# Mutating a minibinder against an archaeal DUF2087 protein

The target was a DUF2087 domain-containing protein from Archaea.

Target sequence: MIPEAELIRKEVILRKMDFPSNISLTKNSLLRWCALSTGFISPKESRDKGLIILDALFVLLFTKKENPTTLDIQSFIKEKTKADFSEKLIRYHLNRLIEFGVLSRDGLKYKINPAPNSDDRTSLADSFDYWVKKEINEELAKTKTALEKLQEAYKK

Starting minibinder: NSEEIEDVQLTEEEHKKIKKILDKYLGEVLQLDAMRLKVGDKKYFVLLAYAKNKKTGEKKSFNIYIPQ

This is the structural model for those sequences.
């Protein structure tokens, strides 16, 4: 094992993707595109329980304009798909969104993690732009510094 | 490539022991659950924690992955 591997605290995925205009034609293609871009799903994933949970969350948040509980999401999935998703499965995927930075939990309810600099506290895009982009930019700056030091180390 | 979850019930003793450890690192753990997760060939024991930061009072959710 590489000794410096113990310094890893988090892995963030951002995939370079084409964005042709036909992706914007449907909610489902936009959802899959965004989930692939951010690493929420993988390209070879044939079952997408995470996508079903993400869709349910976004319908409740953005269409019904509610801050859902885990049970609200579970009930929505049961009604729409007839599938019984466990509370633990749902919380597992919601925790992934919280760790990503776009979602937060307030008691039993989930909401968009609001960007401090946004006039719209429910904006998913502003949440991403502030929280996720901020974290990535901080890591990029650190990497640049480390690369400068690395190059300098080879001068001796 | 399938995502499979197995529900795990922690005993009272396991819950207390794990909570005591996690309290040290996460703050006050308010909710603690466990599951096993298989994604492709990778297997994890996953702790699902909801904890309050002792310094700020902020509450946050965590997935803690223990490779199997």
């Amino acid at each position: 094992m590489i000794p410096e591997a113990e310094l890893i605290r988090k892995e963030v995925i951002l995939r370079k993707m084409d964005f042709p205009s036909n992706i914007s034609l449907t909610k489902n293609s936009l959802l899959r595109w965004c989930a692939l871009s951010t690493g929420f799903i993988s390209p070879k994933e044939s079952r997408d329980k995470g996508l079903i949970i993400l869709d349910a969350l976004f319908v409740l948040l953005f269409t019904k304009k509610e801050n859902p509980t885990t049970l609200d999401i579970q009930s929505f999935i049961k009604e729409k798909t007839k599938a019984d998703f466990s509370e633990k499965l749902i919380r597992y995927h919601l925790n992934r969104l919280i760790e990503f930075g776009v979602l937060s939990r307030d008691g039993l309810k989930y909401k968009i993690n609001p960007a401090p600099n946004s006039d719209d506290r429910t904006s998913l895009a502003d949440s991403f732009d502030y929280w996720v982009k901020k974290e990535i930019n901080e890591e990029l700056a650190k990497t640049k510094t480390a690369l400068e030091k690395l190059q300098e180390a080879y001068k001796k | 490539n399938s995502e499979e979850i197995e529900d795990v019930q922690l005993t009272e003793e396991e819950h207390k022991k794990i909570k005591k450890i996690l309290d040290k690192y996460l703050g006050e753990v308010l909710q603690l659950d466990a599951m096993r997760l298989k994604v492709g060939d990778k297997k994890y024991f996953v702790l699902l924690a909801y904890a309050k930061n002792k310094k700020t009072g902020e509450k946050k959710s965590f997935n803690i992955y223990i490779p199997q």

All structures and binding effects here were computed, and none was measured experimentally.

## Design 1: E3N and L48I

In the starting binder, Glu3 hydrogen-bonded to the target's His93, while Leu48, on the third strand, rested against its Arg91 and Tyr92. For binding, the pair of mutations was predicted to be beneficial. Asn3 hydrogen-bonded to the target's Glu45, and Ile48 added contact with its Lys88. Isoleucine's branched shape may suit this strand, though neither mutation was tested alone. This became the template for subsequent mutations.

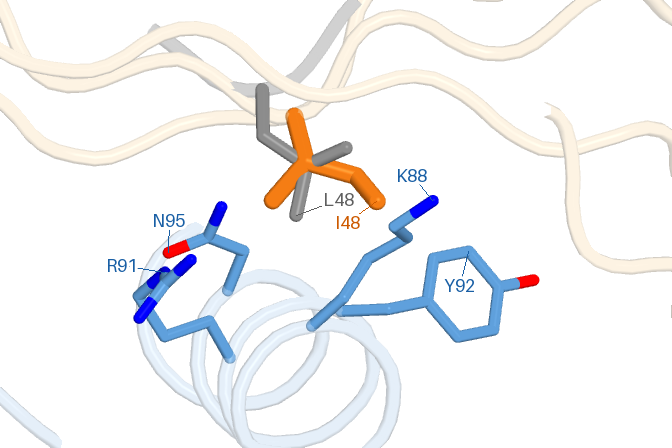
L48I beside target Lys88, Arg91, Tyr92 and Asn95, with the old side chain gray, the new one orange and the target blue. In every panel, a dashed line is a polar contact in that particular model; the text counts only contacts that most of the models share.

## Design 2: D7K, A34Y, F62Y and N63W

Asp7 formed a salt bridge with the target's Lys88, and Ala34 and Phe62 made backbone hydrogen bonds to its Lys88 and Asn95, respectively. Asn63 hydrogen-bonded to target Asn95 and the Tyr92 backbone. The prediction was that these mutations greatly weakened binding. No reliable complex emerged; lysine facing lysine and a bulky tryptophan replacing Asn63 were both plausible causes.

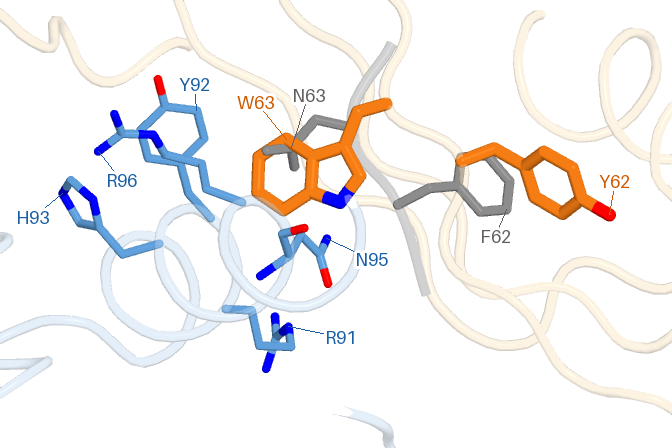
N63W and F62Y overlaid on the template's pose, near target Tyr92, Asn95 and Arg96.

## Design 3: N3I, Q31F, M35L and Y50F

Asn3, Gln31 and Tyr50 hydrogen-bonded to the target's Glu45, Arg105 and Gly107 backbone, respectively, and Met35 lay against its Lys88 and Tyr92. Relative to the template, predicted binding deteriorated sharply. The binder could not be placed with confidence, perhaps because none of the new side chains could make those hydrogen bonds.

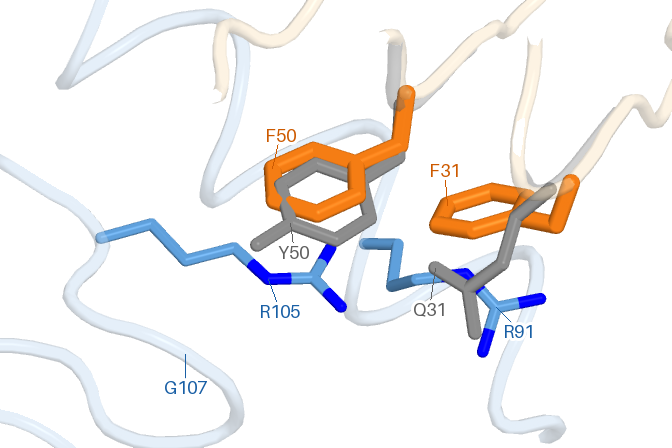
Q31F and Y50F overlaid on the template's pose, near target Arg91, Arg105 and Gly107.

## Design 4: I48T

Ile48 touched the target's Lys88, Arg91 and Tyr92. The computed verdict on I48T was worse binding. Thr48 reached only Tyr92. Threonine keeps the branching but is smaller and more polar, so it probably covered the nonpolar stems of the target's lysine and arginine less well.

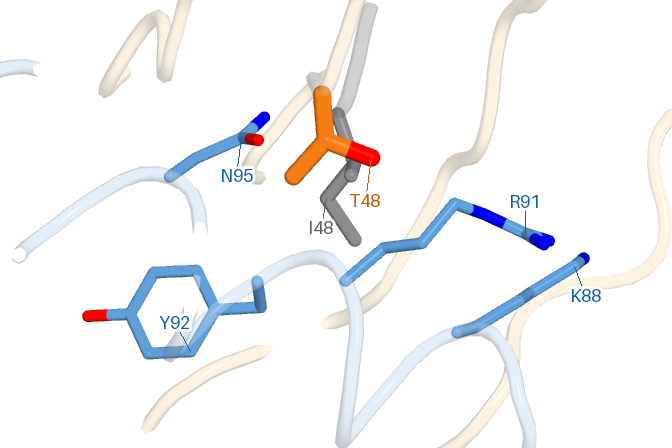
I48T with target Lys88, Arg91, Tyr92 and Asn95.

## Design 5: N3Y, I5L, A34L and L37M

Asn3 bonded to the target's Glu45, Ile5 sat against its Leu89 and Tyr92, Ala34's backbone bonded to its Lys88, and Leu37 grazed its Tyr92. This set was predicted to be detrimental. Tyr3 settled against target His93, while Leu5 and Met37 behaved like their predecessors. The hydrogen bonds from positions 3 and 34 disappeared, and binder Met35 slipped off Tyr92; any of these losses could have contributed.

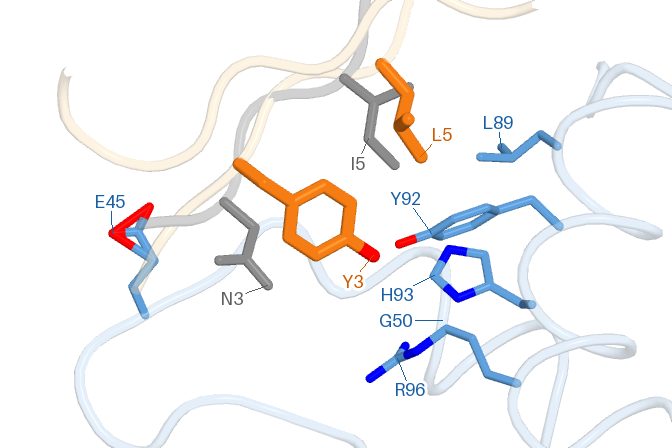
I5L and N3Y near target Glu45, Leu89, Tyr92 and His93.

## Design 6: I5L, Q31N, M35Q and F62G

Ile5 and Met35 both met the target's Tyr92, Gln31 bonded to its Arg105, and Phe62's backbone bonded to its Asn95. The calculations suggested much weaker binding, with no dependable arrangement of the chains. Glycine may have loosened the fourth strand, or the shorter Asn31 and more polar Gln35 may have fitted poorly.

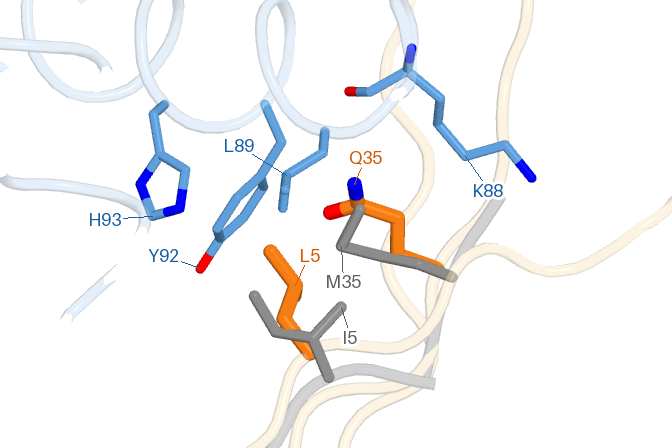
M35Q and I5L overlaid on the template's pose, near target Lys88, Leu89 and Tyr92.

## Design 7: Q9A, D33L, V46F and I48Y

Gln9 brushed the target's Lys88, Asp33 formed a salt bridge with its Arg91, and Val46 and Ile48 flanked its Tyr92. Modelled binding fell far below the template's, and the docking was uncertain. Leucine could not supply the salt bridge, and the new aromatic rings may have crowded Tyr92.

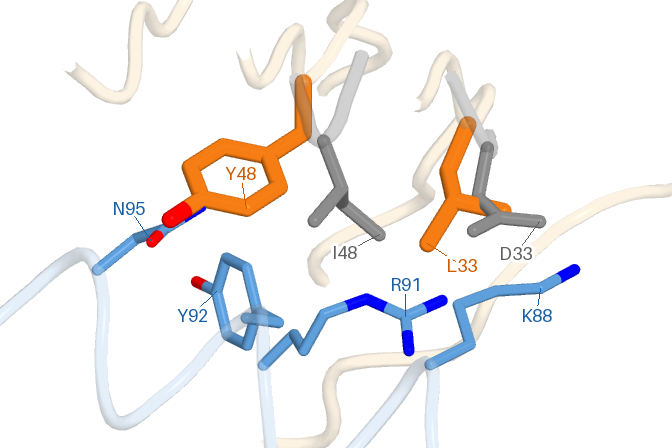
I48Y and D33L overlaid on the template's pose, near target Lys88, Arg91 and Tyr92.

## Design 8: N63Q

Asn63, on the fourth strand, nestled against the target's Tyr92 and Asn95, hydrogen-bonding to the former's backbone and to the latter. The predicted verdict was much worse binding, without a trustworthy complex. Glutamine offers the same amide one carbon farther out, so the site appeared to depend on asparagine's exact reach.

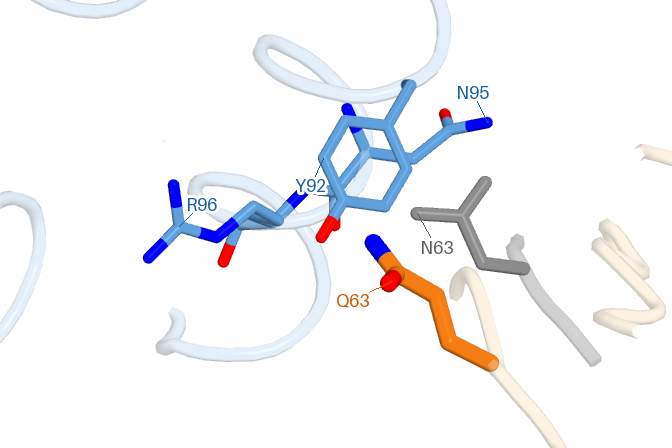
N63Q with target Tyr92, Asn95 and Arg96.

## Design 9: Y50Q

Tyr50 leaned on the target's Arg105 and hydrogen-bonded to its Gly107 backbone. For binding, Y50Q was computed to be detrimental. Gln50 only skimmed Arg105 and lacked the bond to Gly107. An aromatic face is a good partner for arginine's flat, charged end, which probably explained part of the loss.

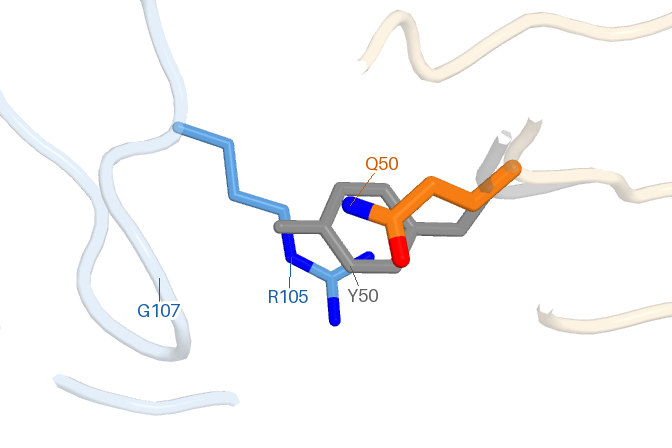
Y50Q with target Arg105 and Gly107.

## Design 10: A49W

Ala49, on the third strand, made only glancing contact with the target's Asn95. The expectation from modelling was that A49W weakened binding. Trp49 was just as peripheral, and although binder Phe62 gained contact with target Glu99, the contacts did not explain the decline.

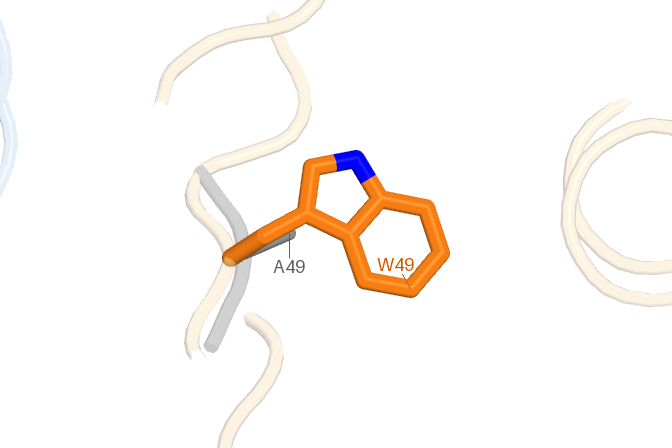
A49W, with no target residue close enough to be drawn.

## Design 11: N3E, D7E, M35F and I48L

Asn3 bonded to the target's Glu45, Asp7 paired with its Lys88, and Met35 and Ile48 lay against its Lys88 and Tyr92. Compared with the template, predicted binding declined. Glu3 gained a salt bridge to target Arg96 but sat near the like-charged Glu45, and Phe35 kept methionine's partners. Glu7 lost the Lys88 salt bridge, and Leu48 shifted from target Lys88 and Arg91 toward Asn95. These losses may have outweighed the gains.

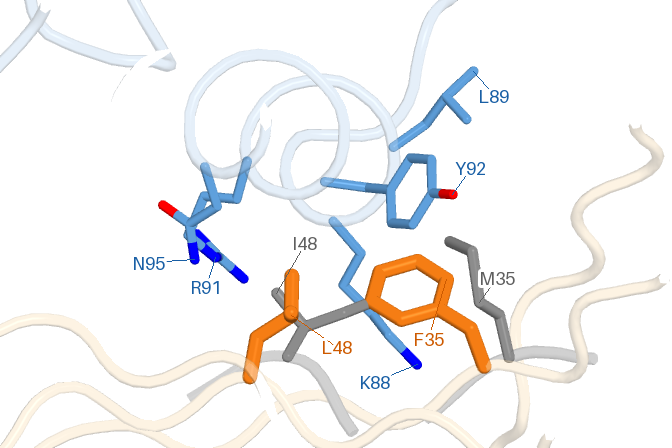
I48L and M35F near target Lys88, Arg91, Tyr92 and Asn95.

## Design 12: F62M

Phe62 engaged the target's Asn95 through a backbone hydrogen bond. The computed verdict on F62M was improved binding. Met62 kept that bond and added no contact, so the interface offered no explanation; an effect on the binder's own strand was possible. This design became the template.

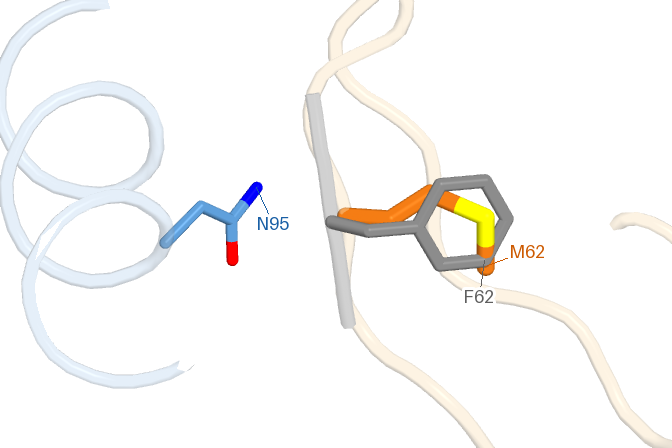
F62M with target Asn95.

## Design 13: N1S, D7Y, A34K and S61T

Asn1 lay lightly against the target's Ser42 and Lys44, Asp7 and Ala34 held its Lys88, and Ser61 hydrogen-bonded to its Asn95 and Arg105. These mutations were predicted to be severely detrimental, and no convincing complex formed. Removing an acid and adding a base near Lys88 was a likely problem, though threonine might also have crowded serine's site.

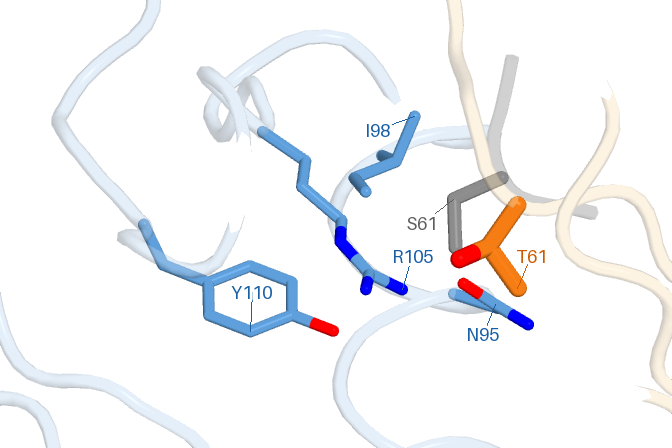
S61T overlaid on the template's pose, near target Asn95, Ile98, Arg105 and Tyr110.

## Design 14: I5V and L37K

Ile5 rested on the target's Tyr92, which Leu37 only grazed. The models indicated that the pair greatly weakened binding. Val5 scarcely reached target Leu89 and Tyr92, Lys37 remained marginal, and binder Ser61 lost its bond to target Asn95. Thinner nonpolar cover, or added positive charge near an already basic helix, could have been responsible.

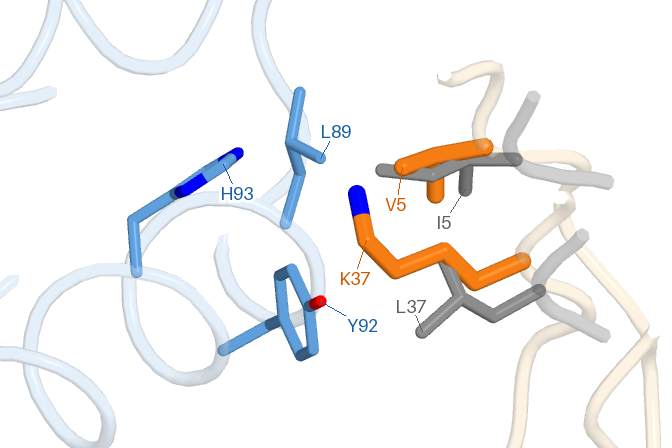
I5V and L37K near target Leu89, Tyr92 and His93.

## Design 15: N1H, I5V, A34P and S61P

Asn1 skimmed the target's Ser42 and Lys44, Ile5 met its Tyr92, Ala34's backbone bonded to its Lys88, and Ser61 bridged its Asn95 and Arg105. Against the template, predicted binding dropped steeply. His1 gained a backbone bond to target Ser42, Val5 touched Tyr92 this time, and Pro34 kept its bond. Pro61, however, lost serine's hydrogen bonds, and binder Val8 and Gln31 lost theirs. The prolines may have distorted their strands.

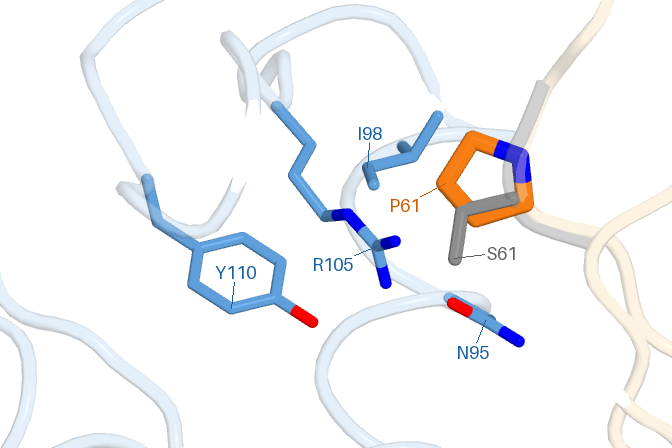
S61P with target Asn95, Ile98, Arg105 and Tyr110.

## Design 16: N3E, D23E, Y50W and M62L

In this template, neither Asn3 nor the helical Asp23 touched the target consistently. Tyr50 contacted the target's Arg105 and Gly107, and Met62's backbone bonded to its Asn95. The modelled verdict was better binding. Trp50 gave up tyrosine's hydrogen bond but spread across target Arg105, Gly107 and Leu108. Leu62 kept the backbone bond, Glu23 had no steady partner, and Glu3 sat near the target's like-charged Glu45. The broader ring was the likeliest benefit, although it was never tested alone. All four mutations entered the template.

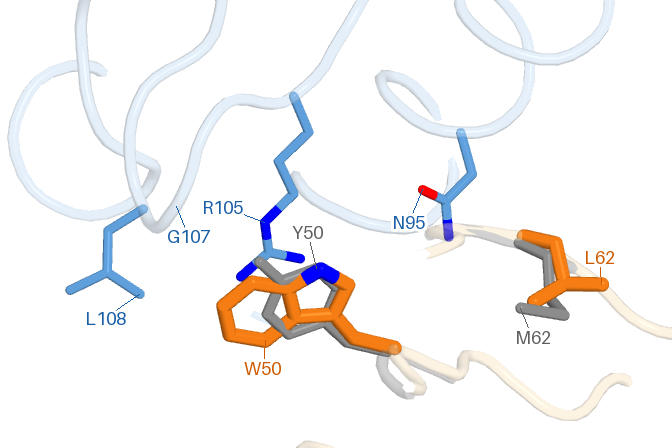
Y50W and M62L with target Asn95, Arg105, Gly107 and Leu108.

## Design 17: L37F and Y65F

Leu37 lay at the fringe of the target's Tyr92, and Tyr65 pressed against that residue. For binding, the pair was predicted to be unfavorable. Both phenylalanines reproduced the old contacts, while binder Ser61 fitted less closely against target Arg105. Those small differences gave no clear explanation.

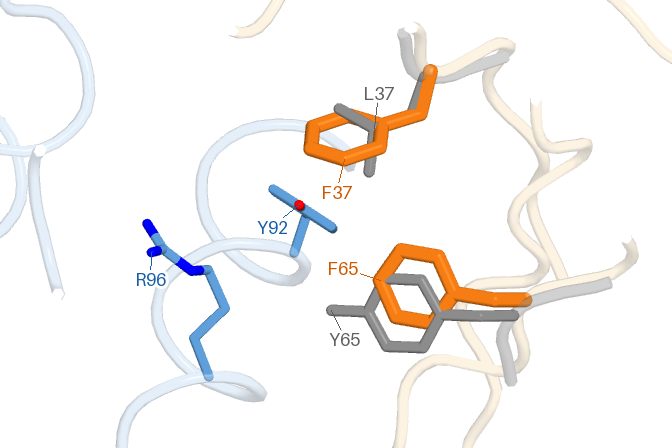
Y65F and L37F with target Tyr92 and Arg96.

## Design 18: Q31F and S61E

Gln31 and Ser61 both hydrogen-bonded to the target's Arg105, and also contacted its Arg91 and Asn95, respectively. The prediction was that the mutations weakened binding drastically, leaving the binder's position unresolved. Phenylalanine could not replace glutamine's hydrogen bond, and glutamate, despite complementing arginine's charge, may have been too long.

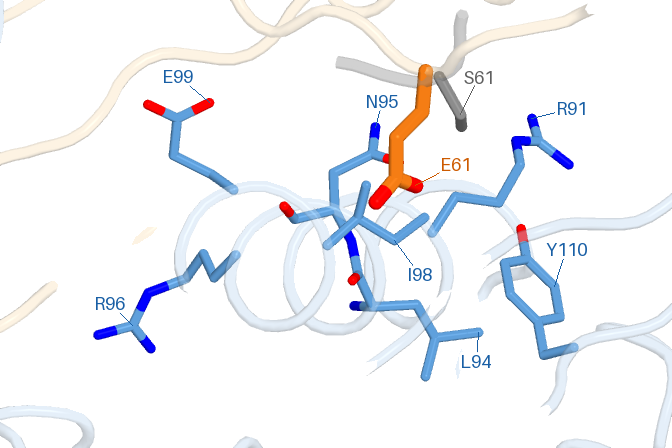
S61E overlaid on the template's pose, near target Arg91, Asn95, Ile98 and Glu99.

## Design 19: Q31W, M35L, W50Y and L62Y

Gln31 bonded to the target's Arg105, Met35 touched its Lys88 and Tyr92, Trp50 covered its Arg105, Gly107 and Leu108, and Leu62's backbone bonded to its Asn95. Relative to the template, computed binding deteriorated greatly, with no credible docking. Tyr50 had been accommodated earlier, so suspicion fell more on the other mutations, particularly the bulky Trp31.

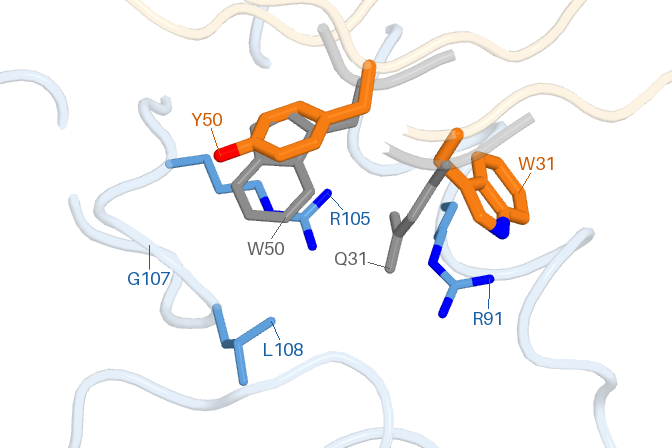
W50Y and Q31W with target Arg91, Arg105, Gly107 and Leu108.

## What the predictions favor

Design 16 was the best overall, with a confidently modelled interface and much better predicted binding than the start. Position 3 had returned to glutamate, leaving D23E, L48I, Y50W and F62L as the net mutations.

Final sequence: NSEEIEDVQLTEEEHKKIKKILEKYLGEVLQLDAMRLKVGDKKYFVLIAWAKNKKTGEKKSLNIYIPQ

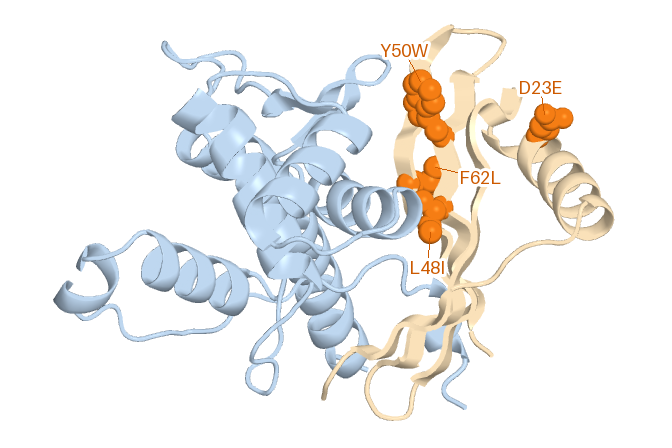
The final complex, with the target pale blue, the binder pale orange and side chains that differ from the start as orange spheres.

The predictions favored a binder sheet laid across the target's helix from Lys88 to Asn95. The binder's Asp7 and Asp33 answered the charges of target Lys88 and Arg91, while its Ile5, Met35, Val46, Ile48 and Tyr65 gave target Tyr92 a largely nonpolar surround. At binder position 48, isoleucine was preferred to the smaller, polar threonine.

Toward the target's Asn95 and Arg105, the models favored precisely sized polar side chains on the binder: Gln31, Ser61 and especially Asn63, where even glutamine was poorly tolerated. Binder position 50 suited an aromatic ring, with tryptophan reaching target Leu108. Position 62 bonded through its backbone and accepted methionine or leucine.

The predictions argued against lengthening the binder's Asn63, removing the ring at 50 or adding tryptophan at 49. Less certainly, because these mutations came in groups, they also disfavored losing the acids at 7 and 33, replacing Gln31 or Ser61, adding positive charge near the target's basic helix, and putting proline or glycine into the strands.